# Tuning a minibinder against an oyster C-type lectin

The target was a C-type lectin domain-containing protein from Crassostrea gigas.

Target sequence: MKKHFYLFIYLVFGTSGISTDCPDNWIRFADSCYLFMTRYPMQWIEAMTFCKTFDAKLAEVETHPEDTFIRHEARVYGAYKESFWIGGNDLISEGKWMWMTSHTPLHYTNWAHGEPSNEFGGEHCMSLLFYTDYHWNDERCKTVLPFICEKETSSPALGMLVG

Starting binder: GPDARRRELLRIFLEMLERLKEKVGDENREEAERLIEMLEELMKTPRNDEEYQERYQEFLRELIEFLEKNGLEDDYREFMMEPLFGQ

Computed backbone of the complex, before any changes:
């Protein structure tokens, strides 16, 4: 619903004259574009800020269909050898996990069995863990990992139908 | 390795800034050159140095401000896709 409302507003109020579904190397799912960065892994906060240079956030996995898509792609890009940062964290209050950019609590969850455990202390950032088939894990934020950026399409689905 | 990939990324940022510097007026060229200097300092900073993360964050934050101030976001994004995923 919110995504459809934004799509409608975009069509009514503005046009850039150039329209693309997702940029090259970004993968579309629904009204979002996703970038799976495996070549240049980073600490969580660095990855978050890097995504911002593309007007993007670390991915926020809010629904089962989105989770299914992201895990499918993570299996391909990570090849069961690399984990990925996503935007969940409990940095403000331990145990209270939230999405970084939307500042919303988790409603949908897909934690790996027994997670979040905070087993070693200081694990305040969320990753997709390769050996749990990319279920969610709490991880030390300074760990260097691949990551997933997400942004809304610059050319909403209605704009693409015109082309 | 990871350190080689890190330095490769910094070189990509450097090349990007060299090109974008040509698209801005004289006042903003000094800002681009400051960003280039920050990259050069990052290249000298070991990855495991606690200052590395702080300096890299500062560089990225100031890069975002530079791109926004100069309306170069689309140019930056188009430039970066090929080096990040091509050659």
């Amino acid at each position: 619903m919110k995504k459809h409302f934004y799509l409608f507003i975009y069509l009514v109020f503005g046009t850039s004259g150039i329209s693309t579904d997702c940029p090259d190397n970004w993968i579309r799912f629904a009204d979002s574009c996703y970038l799976f960065m495996t070549r240049y892994p980073m600490q969580w906060i660095e990855a978050m800020t890097f995504c911002k240079t593309f007007d993007a956030k670390l991915a926020e996995v809010e629904t089962h269909p989105e989770d299914t898509f992201i895990r499918h792609e993570a299996r391909v890009y990570g090849a069961y050898k690399e984990s990925f940062w996503i935007g969940g964290n409990d940095l403000i209050s331990e145990g209270k996990w939230m999405w970084m950019t939307s500042h919303t609590p988790l409603h949908y969850t897909n934690w790996a069995h027994g997670e979040p455990s905070n087993e070693f202390g200081g694990e305040h950032c969320m990753s997709l863990l390769f050996y749990t088939d990319y279920h969610w894990n709490d991880e030390r934020c300074k760990t260097v990992l691949p990551f997933i950026c997400e942004k809304e399409t610059s050319s909403p689905a209605l704009g693409m139908l015109v082309g | 390795g990871p350190d080689a990939r890190r330095r490769e990324l910094l070189r990509i940022f450097l090349e990007m800034l060299e090109r974008l510097k040509e698209k801005v007026g004289d006042e903003n060229r000094e800002e681009a050159e400051r960003l280039i200097e920050m990259l050069e300092e990052l290249m000298k900073t070991p990855r495991n140095d606690e200052e590395y993360q702080e300096r890299y964050q500062e560089f990225l934050r100031e890069l975002i401000e530079f791109l926004e101030k100069n309306g170069l976001e689309d140019d930056y994004r188009e430039f970066m896709m090929e080096p990040l995923f091509g050659q």

No experiments stand behind the structures or binding outcomes here; all are predictions.

## Binder helices 1 and 3

Round 1 tried R5→A + Q53→S, which was predicted to make the binder more potent than the starting design. In helix 1, R5 had lain against the target's R39 and Y40, placing two positive charges close together, and alanine withdrew from that encounter. In helix 3, Q53 had rested on the target's Q43, I45 and E46, whereas the shorter serine hydrogen-bonded to Q43 and E46.

Either the charge relief or the new bonds could have helped, even though binder E8 lost its salt bridge to target R39. Both substitutions were carried forward as the baseline.

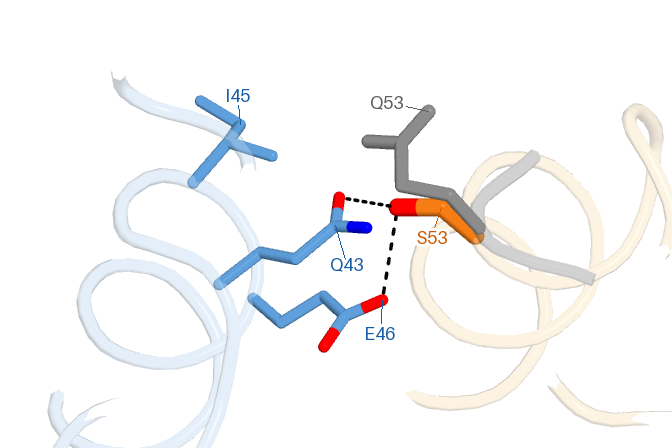
Q53→S beside target Q43, I45 and E46, with the old side chain in gray, the new one in orange and target residues in blue. The close-ups each come from a single predicted structure, whose polar contacts are dashed; the text counts only contacts that most of the models share.

In round 2, the modelled L9→F + F13→L variant bound far less favorably than the baseline. Both positions lie in helix 1. Phenylalanine at 9 kept leucine's contacts with the target's Y40 and F50 and added M42, but leucine at 13 no longer held on to F50. Binder S53 also lost both hydrogen bonds. Moving the ring along the helix apparently did not replace what it had done at 13, and the pair was dropped.

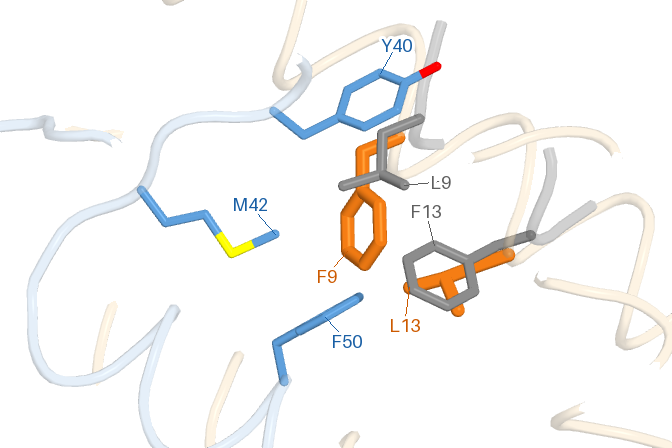
L9→F + F13→L with target Y40, M42 and F50.

Round 3 brought I64→E + M80→F, expected to weaken the complex greatly. I64, in helix 3, had covered the target's K52 and T53. Glutamate only grazed K52 and formed no salt bridge, despite the opposite charge. In helix 4, phenylalanine at 80 met target F54 as methionine had. Lost nonpolar packing at 64 was a plausible cause, though the bulkier ring may have contributed. Neither was kept.

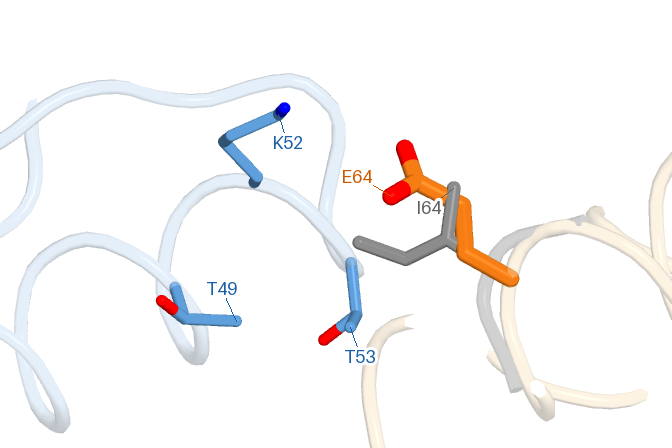
I64→E near target T49, K52 and T53.

Round 4's substitutions, Q57→K + G86→L, lowered predicted affinity. Q57 in helix 3 had touched the target's I45 and E46, while lysine retained only I45. At 86, in the binder's tail, leucine preserved glycine's backbone hydrogen bond to target R39. These small changes explained little, although the added positive charge again showed that a nearby opposite charge does not guarantee a salt bridge. The baseline stood.

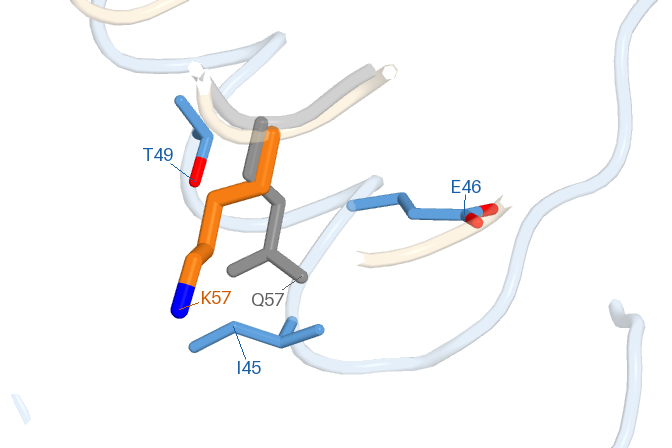
Q57→K alongside target I45, E46 and T49.

With L9→F + R47→N in round 5, modelled binding was poorer. F9 again reached the target's M42 as well as Y40 and F50, and binder S53 again lost its bond to target Q43. Loop residue R47 had only brushed target V144, and asparagine made no lasting contact. Two setbacks sharing F9 suggested that the larger ring disturbed its neighbors, but it was never tested alone. This pair was discarded too.

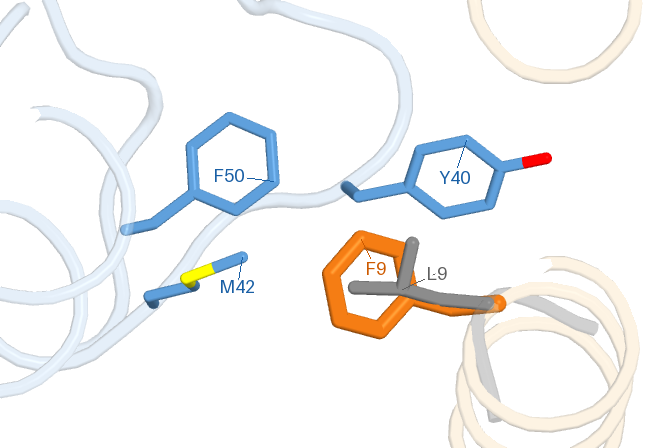
L9→F among target Y40, M42 and F50.

## The end of binder helix 4

For round 6's R47→V + F85→Q variant, predicted affinity fell relative to the baseline. Valine at 47 made no stable contact. F85 had spread across the target's N25 and the strand residues L35 and M37, whereas glutamine stayed with N25 and hydrogen-bonded to it. Binder L84 also lost its backbone bond to target R39. A polar amide may have been a poor fit beside that greasy strand, and the baseline was retained.

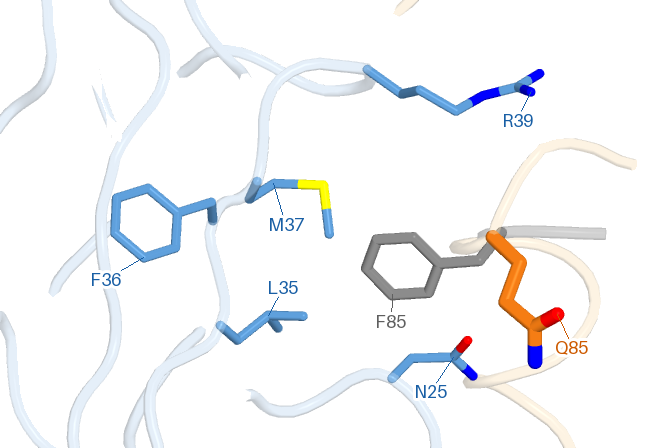
F85→Q with target N25, L35, F36, M37 and R39.

Round 7 tested R47→Q + L84→R, which left the binder far less potent in the predictions. Glutamine at 47 skimmed target V144 much as arginine had. L84, however, had nestled against the target's M37, Y40 and F54, with its backbone bonded to R39. Arginine gave all this up for a glancing contact with R39, and neighboring binder F85 slipped off target N25 and L35. The hydrophobic patch probably could not accommodate a charge, so the baseline stayed.

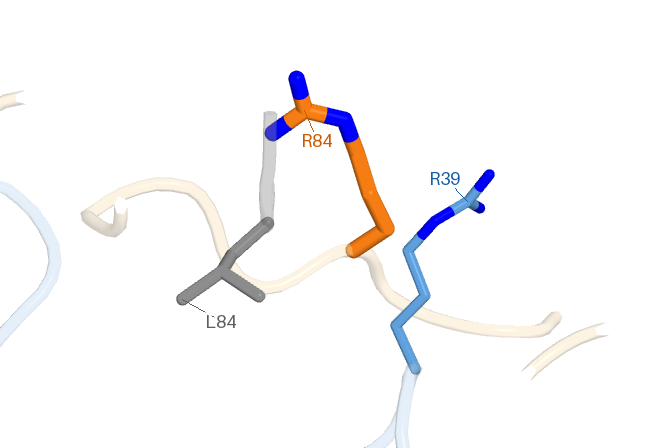
L84→R near target R39, with the old binder laid onto the new pose.

## Around the target's Y40

In round 8, the E8→Q + Y52→W variant was computed to bind about as favorably as the baseline. Glutamine at 8 still leaned on the target's Y40 and added a hydrogen bond to it, while binder L9 lost touch with target F50. Tryptophan at 52 in helix 3, like tyrosine, hardly reached target E46. An extra bond and a larger ring brought no net gain, and neither was adopted.

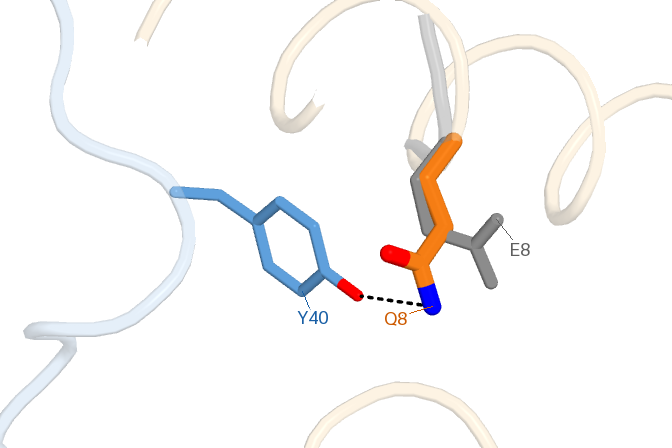
E8→Q next to target Y40.

Round 9's L9→T + G86→N was expected to weaken the complex severely. Leucine had spanned the target's Y40 and F50, but the smaller, more polar threonine reached only Y40. Asparagine at 86 lost the backbone bond to target R39, and binder M80 shifted from target F54 to Y40. With both helix 1 and the tail loosened, the damage could not be assigned to one site. The pair was set aside.

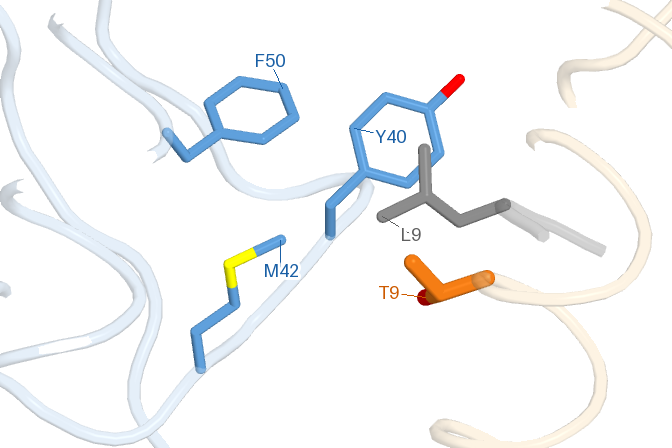
L9→T facing target Y40, M42 and F50.

Round 10 introduced R77→Q + L84→M, and predicted affinity rose. R77 in helix 4 had lain on the target's F54 and bonded to the backbone of T53. Glutamine turned instead to a target loop, resting on P23 and hydrogen-bonding to W26 and the backbone of D24. Methionine at 84 kept the contacts with target M37, Y40 and R39 but traded F54 for F50.

Binder M81 also gained contacts with target W26 and L35, and binder E8 bonded to target Y40. Helix 4 seemed to have found a broader seat, though the credit could not be divided. Both substitutions entered the new baseline.

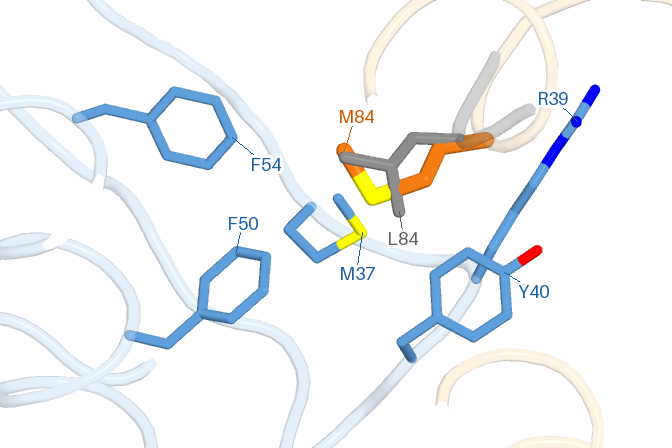
L84→M amid target M37, R39, Y40, F50 and F54.

## Facing the target's F50

With F13→G + L67→M in round 11, predicted binding was far poorer, and the variant could not be placed reliably on the target. F13 had pressed against the target's F50, while L67 in helix 3 had scarcely met T53. Glycine removes the side chain and tends to destabilize helices, making it the likelier culprit, but there were no trustworthy new contacts to check. Neither substitution went forward.

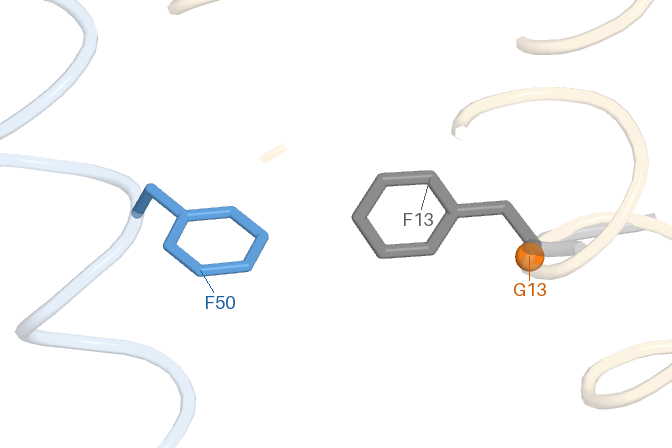
F13→G and target F50, with the variant laid onto the earlier design's pose.

For F13→M + Q57→V in round 12, computed affinity stayed roughly level. Methionine preserved the contact with the target's F50, which binder M80 now touched too. Valine at 57 extended glutamine's contact with target I45 to E46 and T49. Position 13 thus seemed not to require a ring, and flexible methionine perhaps reached where branched leucine could not. With no clear gain, the baseline was unchanged.

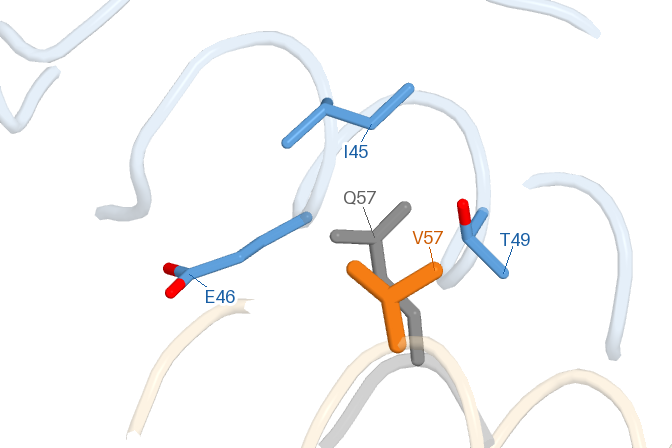
Q57→V against target I45, E46 and T49.

Round 13 paired I12→E + F13→Y, predicted to make the binder less potent. Position 12 in helix 1 remained at the fringe of the target's Y40. Tyrosine at 13 mostly lost phenylalanine's hold on target F50, and binder E8 came away from Y40. The added hydroxyl may have been unwelcome at a nonpolar contact, or the new charge may have unsettled the helix. Both were dropped.

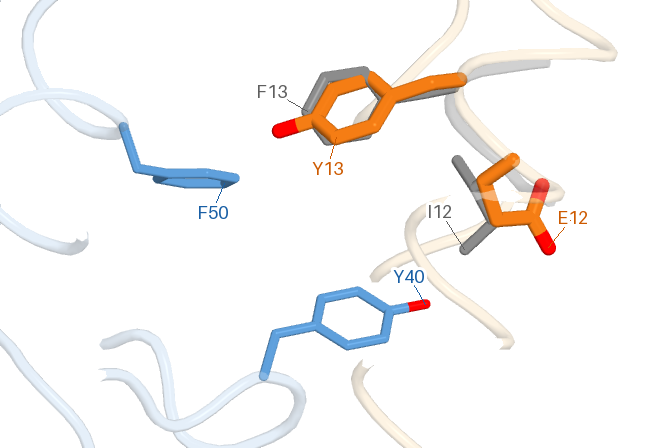
I12→E + F13→Y near target Y40 and F50.

## The rim of the interface

In round 14, the modelled A5→V + E50→F variant bound about as well as the baseline. Valine sat on the target's Y40 as alanine now did, although binder L9 lost target F50. Binder position 50 made no consistent contact as either glutamate or phenylalanine. The added hydrophobic bulk apparently found nothing new to cover, and it was not kept.

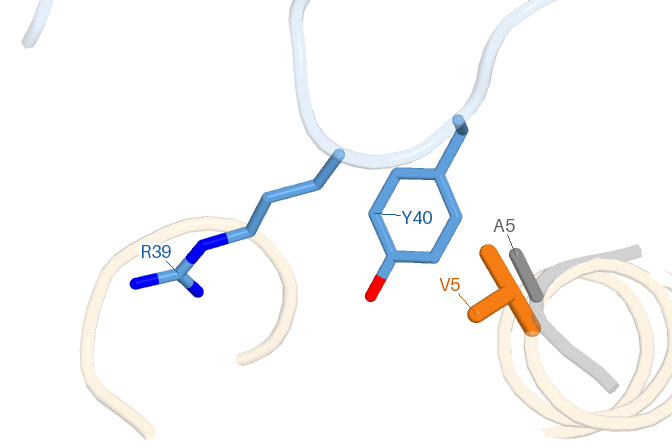
A5→V beside target R39 and Y40.

Round 15's E8→Q + Y56→H was expected to weaken the complex. This time Q8 touched the target's Y40 without the hydrogen bond that E8 had made. Y56 in helix 3 had lain across target M42 and E46, whereas the smaller histidine only skimmed E46. Since E8→Q had been tolerated in round 8, suspicion fell mainly on histidine, although the baseline and partner substitution had differed then. The pair was rejected.

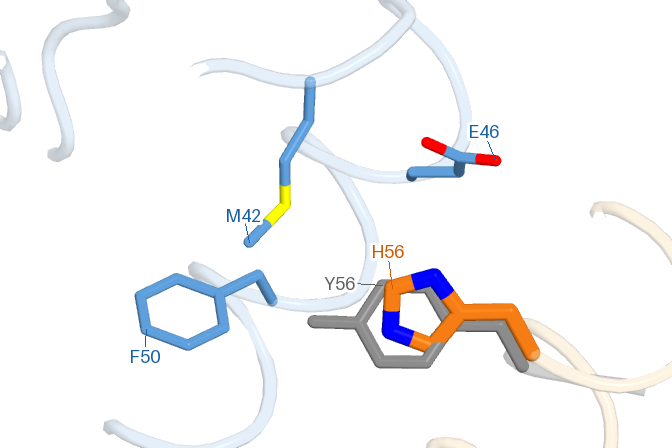
Y56→H with target M42, E46 and F50.

Round 16 tried E50→Y + F85→L, which kept predicted affinity about the same. Binder position 50 again stayed clear of the target. Leucine at 85 retained target N25 but gave up L35 and M37, while binder Q77 picked up target F54. Glutamine at 85 had lost the same strand contacts in round 6, so their loss alone probably did not explain that setback. The baseline remained in place.

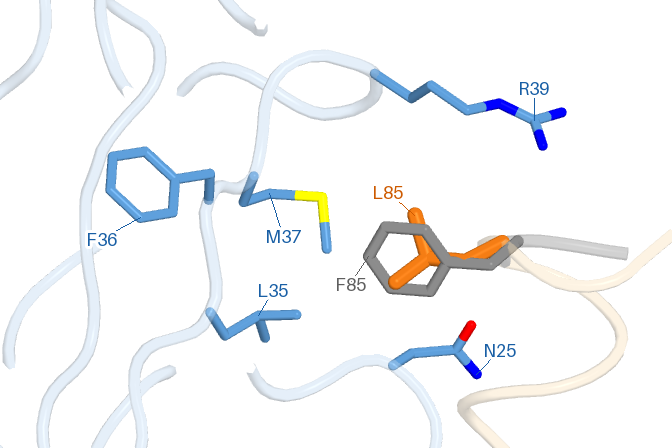
F85→L with target N25, L35, F36, M37 and R39.

## The whole interface

The best design was the round 10 baseline, carrying R5→A + Q53→S + R77→Q + L84→M. It had a confidently modelled interface and was predicted to bind far better than the start.

Final binder: GPDAARRELLRIFLEMLERLKEKVGDENREEAERLIEMLEELMKTPRNDEEYSERYQEFLRELIEFLEKNGLEDDYQEFMMEPMFGQ

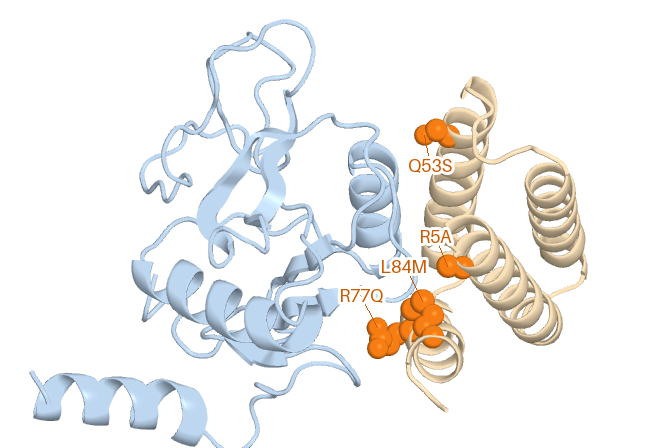
The final complex, with the target in pale blue, the binder in pale orange and side chains that differ from the start as orange spheres.

The predictions favored a nonpolar core over the target's M37, Y40, F50 and F54. On the binder, that meant leucine at 9, phenylalanine or methionine at 13, methionine at 80 and 84, and phenylalanine or leucine at 85. Binder Y56 and I64 extended the cover to target M42, K52 and T53. Binder L60, Y76 and M81 also carried contacts but were never varied.

Around that core, the models favored a small, uncharged residue at binder position 5 near target R39, serine at 53 bonding to target E46, and glutamine at 77 reaching target D24 and W26. Binder R47 formed a salt bridge with target E46 in the final model, and every variant replacing it had fared worse.

Because substitutions came in pairs, the warnings remained inferences. The predictions argued against charge at binder positions 57, 64 and 84, polar groups at 9, 13 and 85, a ring at 9, leucine or glycine at 13, and a smaller ring at 56. Extra bulk at binder positions 50 and 52 offered no predicted benefit.